User: The target is a NUDIX domain-containing protein.

Target sequence: MADQSVDDIGSSDTASRANAHAQASVRGLIEDDGRYLVLKHDMPSGPIWGVPGGRATVGENPRAAVAREVFEETRLEVDVGDPLEAFSYTWAGGEKGVVSVIFECTCVGGDLDIEANTDSSEPITAARWLEPDAVDDVPMEGALRRLIRNR

Starting minibinder sequence: SEPPLNKEEIEKYAEEILEIILEESGGELEPKKDKILNLIINYMAKKGMTKKKAEAYIKNIKKNPEDFLMKFMIMLEILEEEEQ

Co-folded model of the target and the binder:
């Protein structure tokens, strides 16, 4: 009787993973001339300003995912550099969560245009190039605020 | 363009959105359901949502309700920290 089937191994790991594994998200902190791009996310629990990003797809290089999400949300072309920060959120009693990594990005092309996201469940309704000393002007995650302030 | 939804119409759509949030959270958000409902109602009223826009909004939520809940929860946590 074969006890070493793929289903056997997957079953044990799946039970552990179904409730303990976090989703992966990547974001880009885009710099241009000493300022950093932040986007207003307009949801019922918001508005909250953050940096562009989203989930990496399975098998996608994280830096490629940052570039893709940035282009989709802002039409900007960026060089994606080093990871700057990682943090996580959990919910559902700690059974669900996300790990987010923010990458340093430099704008190398494109013209800022957020209009492509107007008909989503998380509309982006404004964009701002924020100086580090202006981070208290808008609501944002504390970790992101500290990251920008210390730039 | 279409007229903005009246109060009763907003409440109906907001309850539909709340139901999605409660289901996707596995019931964890039930203690906050009244707060969440008010957030949705105020959001829709402030946006001046029409029937067409409300239906499109819900359609987009239903395309990926887990993703919507994840982002909703992250932002709700930030909002609640700011209220301190």
């Amino acid at each position: 009787m074969a006890d070493q089937s793929v289903d056997d191994i997957g079953s044990s790991d799946t039970a552990s993973r179904a409730n303990a594994h976090a989703q992966a998200s990547v974001r880009g902190l885009i710099e241009d001339d000493g300022r950093y791009l932040v986007l207003k996310h307009d949801m019922p629990s918001g508005p909250i300003w953050g940096v562009p990003g989203g989930r990496a797809t399975v098998g996608e290089n994280p830096r490629a995912a940052v570039a893709r999400e940035v282009f989709e949300e802002t039409r900007l072309e960026v060089d994606v550099g080093d990871p700057l920060e990682a943090f996580s959120y959990t919910w559902a009693g700690g059974e669900k969560g996300v790990v987010s990594v923010i990458f340093e990005c430099t704008c190398v092309g494109g013209d800022l245009d957020i209009e492509a996201n107007t008909d989503s469940s998380e509309p982006i309704t404004a964009a701002r190039w924020l100086e580090p000393d202006a981070v208290d002007d808008v609501p944002m995650e504390g970790a992101l605020r500290r990251l920008i302030r210390n730039r | 363009s279409e007229p903005p939804l009246n109060k009763e119409e907003i409440e109906k759509y907001a309850e539909e959105i709340l139901e999605i949030i409660l289901e996707e959270s596995g019931g964890e958000l039930e203690p906050k359901k009244d707060k969440i409902l008010n957030l949705i109602i105020n959001y829709m009223a402030k946006k001046g949502m029409t029937k067409k826009k409300a239906e499109a909004y819900i359609k987009n939520i239903k395309k990926n309700p887990e993703d919507f809940l994840m982002k909703f929860m992250i932002m709700l946590e930030i909002l609640e920290e700011e209220e301190q």

All structures and outcomes here are computed predictions, with no binding measurements behind them.

For the first round, do L39I and F72Y together weaken or strengthen the binder's grip?

Model: They weaken the predicted grip, so the starting design remains the current lead. In binder helix 4, Phe72 rests against target Pro44 and Ser45, and its backbone hydrogen-bonds to Ser45. Tyr72 adds contact with target Met43 but loses that bond. In helix 2, Ile39 sits closer against Pro44 than leucine does. Neither substitution can be blamed alone.

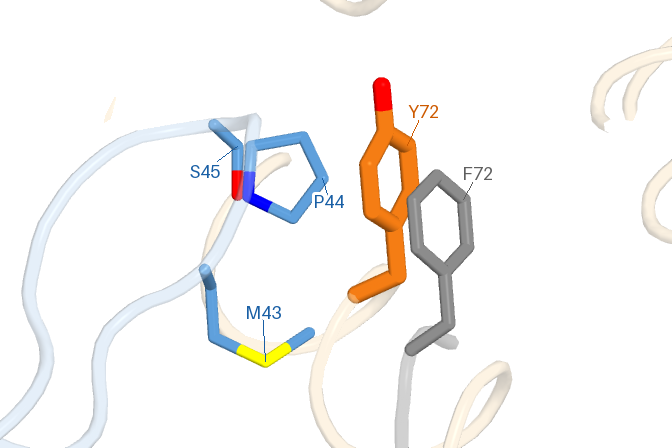
F72Y beside target Met43, Pro44 and Ser45, with the old side chain gray, the new one orange and target residues blue. The close-ups each come from a single predicted structure, whose polar contacts are dashed; the text counts only contacts that most of the models share.

User: I'm worried E66L might wreck binding. Should I be?

Model: No, predicted binding is about the same, and the lead stays. In helix 4, Glu66 hydrogen-bonds to target Gln23, whereas leucine lies against Gln23, Trp91 and Lys96. The added packing may offset the lost bond.

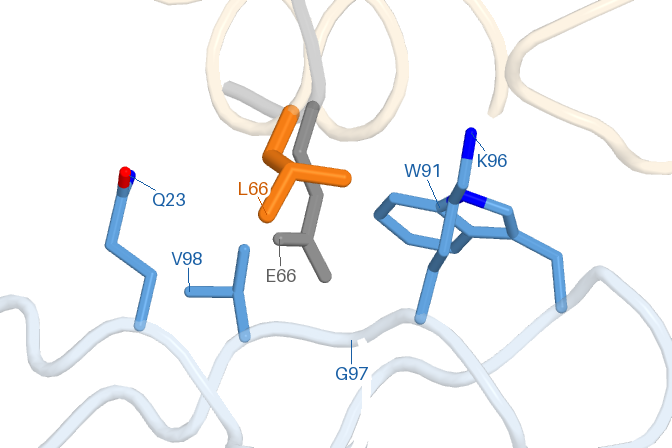
E66L near target Gln23, Trp91 and Lys96, with the old binder laid onto the new pose.

User: Would ordering E77H give me a better binder?

Model: No, a worse one is predicted. Neither side chain at this helix 4 position steadily touches the target, so direct contacts don't explain it. Elsewhere, binder Tyr57 and Asn60 lose hydrogen bonds to the target backbone.

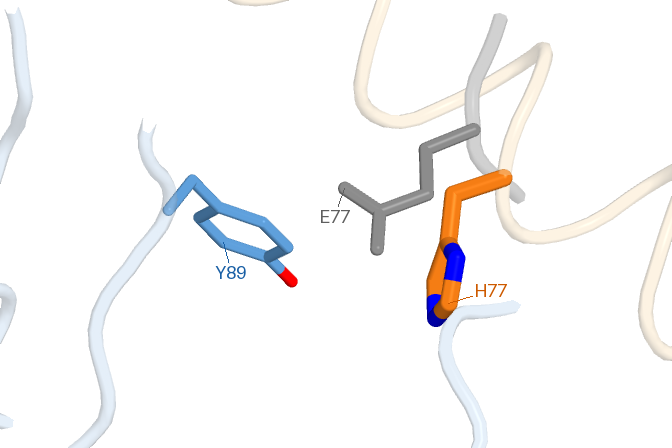
E77H with target Tyr89.

User: Does N60S tend to improve or spoil binding?

Model: Neither, in the prediction, so Asn60 stays. Both of these small polar residues in helix 3 touch target Ser120 and Ser121. The hydrogen bond moves from the backbone of target Asp119 to that of Ser121, apparently an even trade.

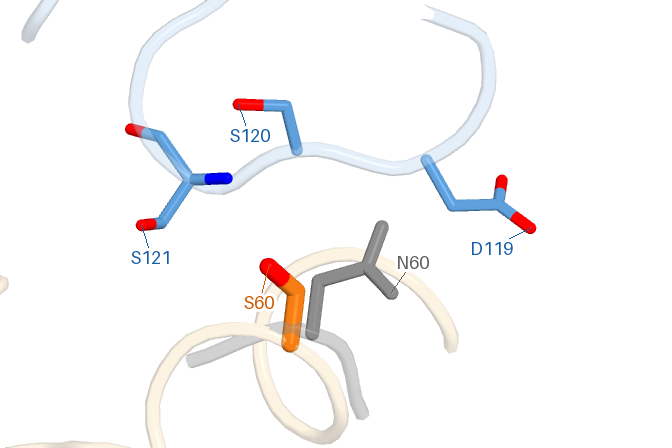
N60S with target Asp119, Ser120 and Ser121.

User: Does L39K undermine what the current lead does well?

Model: Yes, it undermines predicted binding. Leucine and lysine both only graze the target loop at Pro44, and the new charge finds no partner. Binder Met75 also loses contact with target His41 and Met43, so the harm may be indirect.

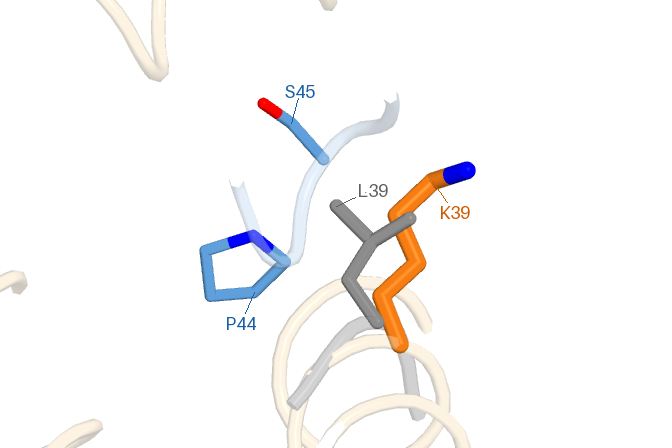
L39K with target Pro44 and Ser45.

User: Does F72A weaken or strengthen the grip?

Model: It greatly weakens the modelled grip. Alanine merely brushes target Met43, giving up phenylalanine's packing against Pro44 and Ser45 and the backbone bond to Ser45. Aromatic rings sit well against proline, and this one probably helps position the backbone too. The tyrosine variant also loses that bond, so a ring alone may not suffice.

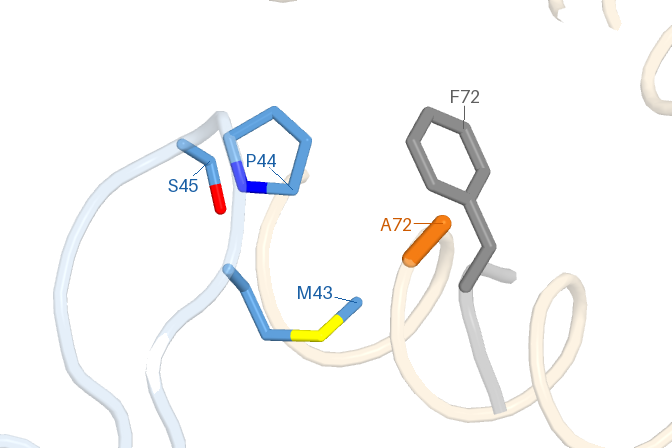
F72A with target Met43, Pro44 and Ser45.

User: Should I worry that D67R might wreck binding?

Model: No, it leaves predicted binding about level, and the lead is unchanged. Asp67 in helix 4 sits near target Glu122, another negative charge. Arginine replaces that pairing with salt bridges to target Glu73 and Glu122. Binder Met70 loses contact with target Trp91, however, which may help cancel the benefit.

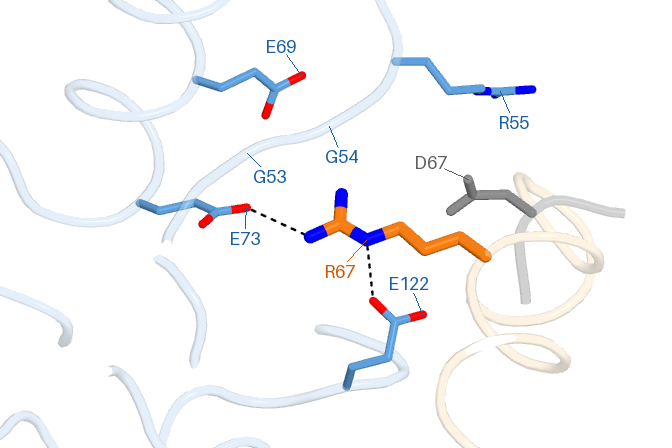
D67R with target residues including Arg55, Glu73 and Glu122.

User: Would ordering L69E give me a better binder than I have now?

Model: Yes, a better one is predicted, and it becomes the current lead. Leu69 in helix 4 simply leans on target Trp91. Glutamate keeps that contact, hydrogen-bonds to the tryptophan and forms a salt bridge with target Lys96. A carboxylate plausibly suits this patch because an indole NH and a positive charge lie close together.

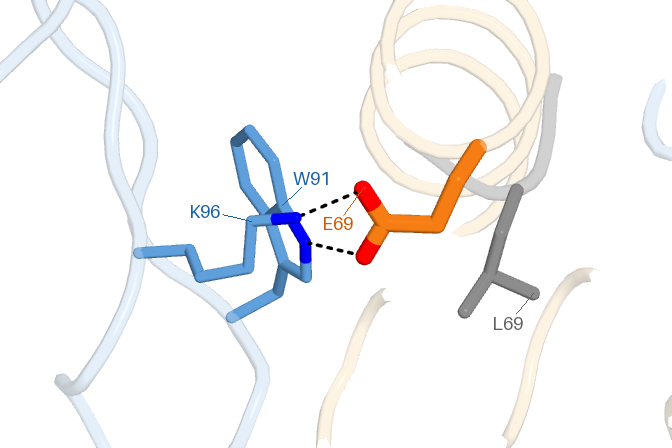
L69E with target Trp91 and Lys96.

User: Do S25A and I78Y together improve or spoil binding?

Model: They are expected to spoil it, so neither is kept. Binder loop residue 25 makes only glancing contact either way. In helix 4, Tyr78 gives up isoleucine's contact with target Tyr89 and hydrogen-bonds to the backbone of Met140 and Glu141. Binder Glu28 also ends up near target Glu95, a possible repulsion. This round cannot separate the substitutions.

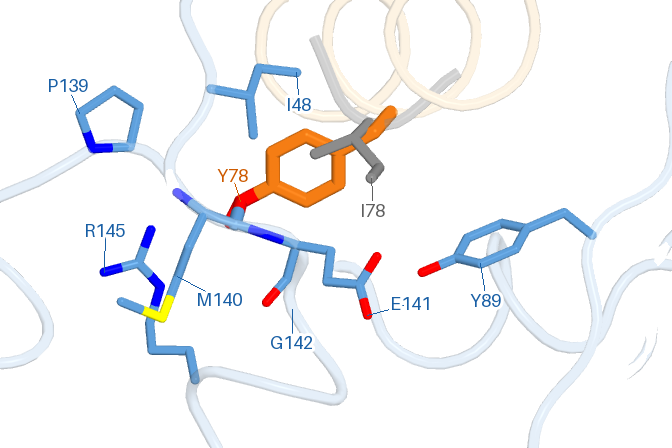
I78Y with target residues including Ile48, Tyr89, Met140 and Glu141.

User: Do E24L and Y57F undermine the current lead?

Model: Yes, predicted binding is far worse. Binder loop residue 24 keeps its backbone bond to target Lys96. Residue 57 in helix 3, now without its hydroxyl, moves from target Ser121 to Pro44, while binder Phe72 loses Pro44. That disturbance may matter, as may removing a negative charge near Lys96.

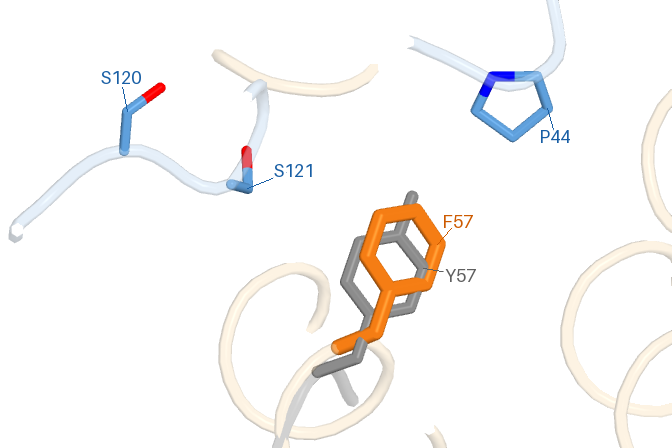
Y57F with target Pro44, Ser120 and Ser121.

User: Do D67S and M75A weaken or strengthen the grip?

Model: They greatly strengthen the predicted grip, and both join the current lead. Asp67, by now salt-bridged to target Arg55, becomes a neutral serine that hydrogen-bonds to target Glu122. Further along helix 4, Met75 touches target His41, Met43, Ser45 and Glu122, whereas alanine tucks against Ser45 and Ile48. Smaller side chains may let the helix settle better, though neither earns the credit alone.

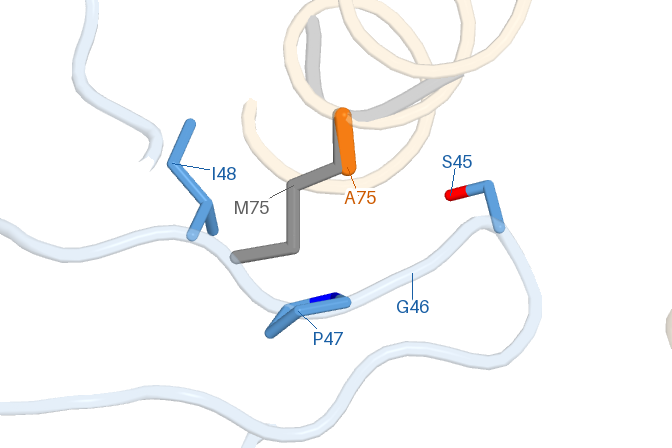
M75A near target Ser45 and Ile48, with the old binder laid onto the new pose.

User: I'm worried L79K might wreck binding. Should I be?

Model: Yes, binding is predicted to worsen, so Leu79 stays. Both residues only skim target Ser45 from helix 4, and the contacts offer no clear explanation.

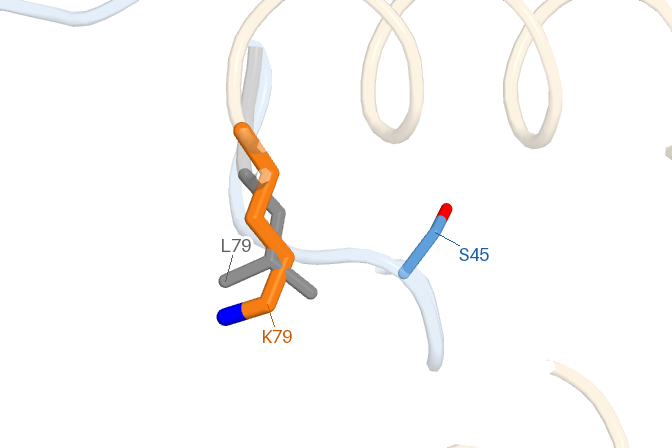
L79K with target Ser45.

User: Would ordering E66L on the current lead give me a better binder?

Model: Yes, a better one is predicted, and it is carried forward. Leucine again trades a hydrogen bond to target Gln23 for packing against Gln23, Trp91 and Lys96. This time the backbones of binder Ile20, Ile21 and Glu23 also gain hydrogen bonds to Lys96, although binder Glu24 loses its salt bridge there. Since E66L is neutral in the starting design, its benefit appears to depend on the substitutions adopted since.

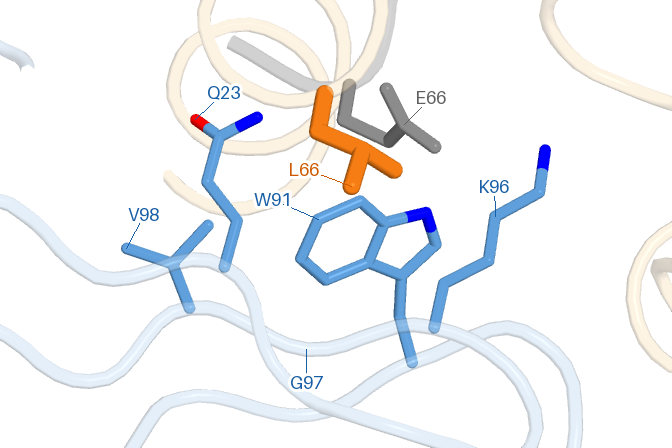
E66L with target residues including Gln23, Trp91 and Lys96.

User: Does M73E tend to improve or spoil binding?

Model: It tends to spoil predicted binding and is dropped. Met73 in helix 4 spans target Tyr89 and Trp91, while glutamate retains only Trp91. The newly gained backbone bonds to target Lys96 also disappear. This aromatic surface probably prefers a flexible nonpolar side chain, and unlike binder Glu69, the new carboxylate gains no salt bridge.

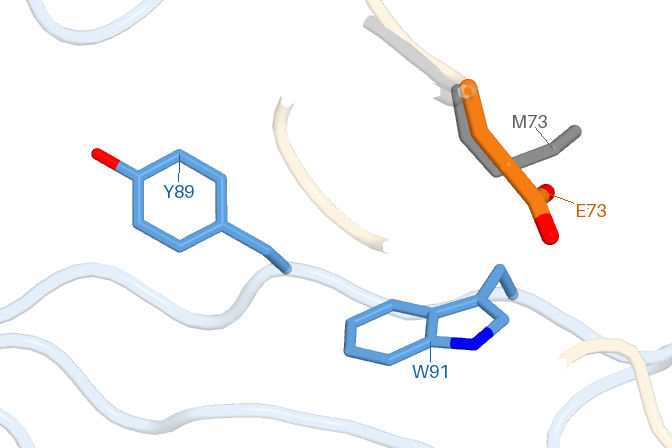
M73E with target Tyr89 and Trp91.

User: Does I78Y alone undermine the current lead?

Model: No, it keeps pace in the prediction, but Ile78 stays. Tyrosine preserves contact with target Pro139 and Met140, reaches Ile48, and hydrogen-bonds to Arg145 and the Met140 backbone. Meanwhile binder Lys47 loses its salt bridge with target Asp42, so gains and losses may balance.

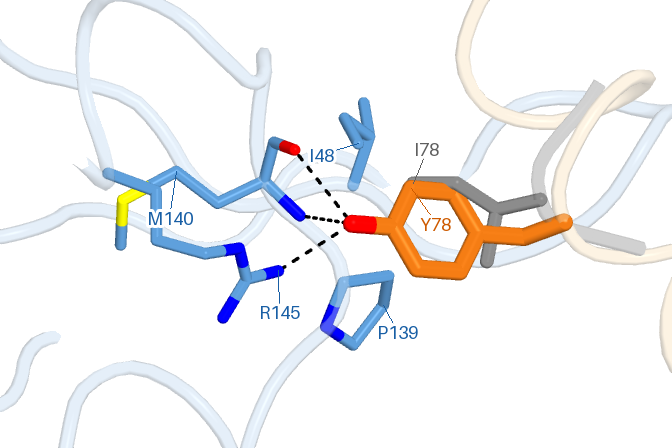
I78Y with target Ile48, Pro139, Met140 and Arg145.

User: Do I21E and K47Y weaken or strengthen the grip?

Model: They weaken the predicted grip severely. In the lead, Ile21 in helix 1 bonds through its backbone to target Lys96, and Lys47 in helix 2 pairs with target Asp42. The variant cannot be placed reliably on the target, so its contacts are unknown. Tyrosine cannot form that salt bridge, and glutamate might unsettle helix 1, but either explanation is conjecture.

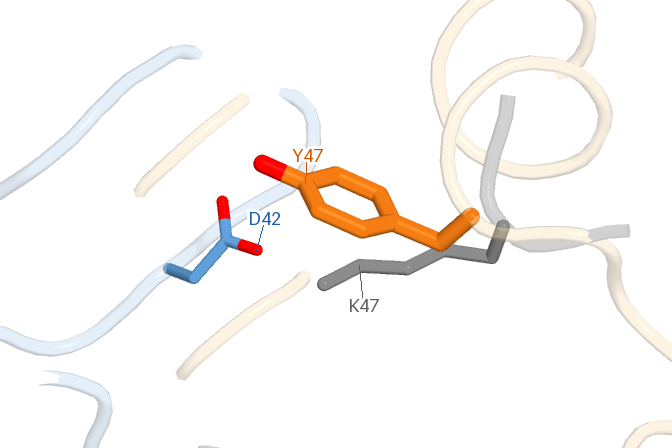
K47Y near target Asp42, with the variant laid onto the earlier design's pose.

User: Should I worry that E23K might wreck binding?

Model: No, predicted binding is essentially unchanged, and the lead stays. This binder loop residue bonds to target Lys96 through its backbone in both versions, which probably explains why reversing its charge is tolerated.

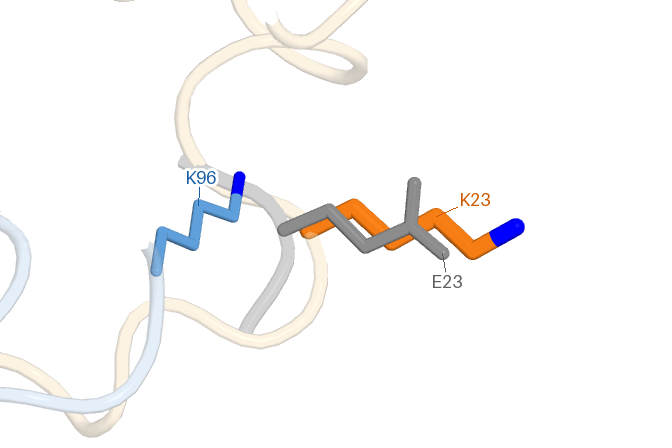
E23K with target Lys96.

User: Which design is best overall, and what does this target want?

Model: The best carries E66L, D67S, L69E and M75A. It is predicted to bind far better than the start, with a confidently modelled interface.

Final sequence: SEPPLNKEEIEKYAEEILEIILEESGGELEPKKDKILNLIINYMAKKGMTKKKAEAYIKNIKKNPLSFEMKFMIALEILEEEEQ

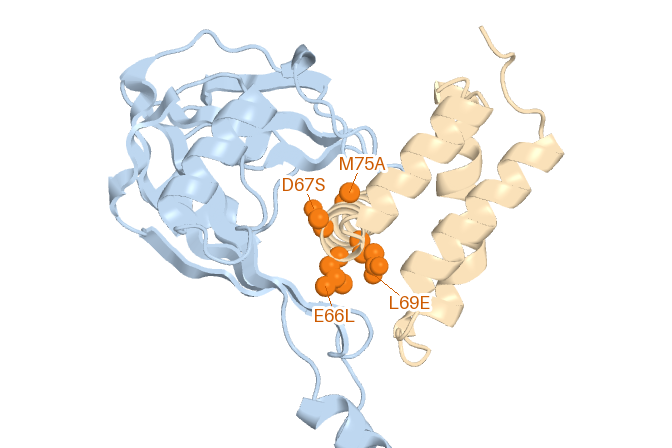
The final complex, with the target pale blue, the binder pale orange and side chains that differ from the start as orange spheres.

The predictions favor an interface carried by binder helix 4. Around target Tyr89 and Trp91, they favor nonpolar Leu66, Met70 and Met73, with Glu69 pairing with Trp91 and Lys96. Binder backbone groups at positions 20, 21 and 23 also hold that lysine. Along the target loop at Pro44 and Ser45, they favor keeping Phe72, supported by aromatic Tyr43 and Phe68, with positive Lys47 facing target Asp42. Small side chains at binder positions 67 and 75 are favored as a pair, with Ser67 joining Lys71 at target Glu122.

The predictions argue against removing the ring at binder position 72, or introducing glutamate at 73, histidine at 77, or lysine at 39 or 79. Binder Lys47 and Tyr57 look worth preserving, though that evidence comes from paired substitutions. Extra polar bonds, as with Arg67 or Tyr78, need not improve predicted binding when contacts elsewhere give way.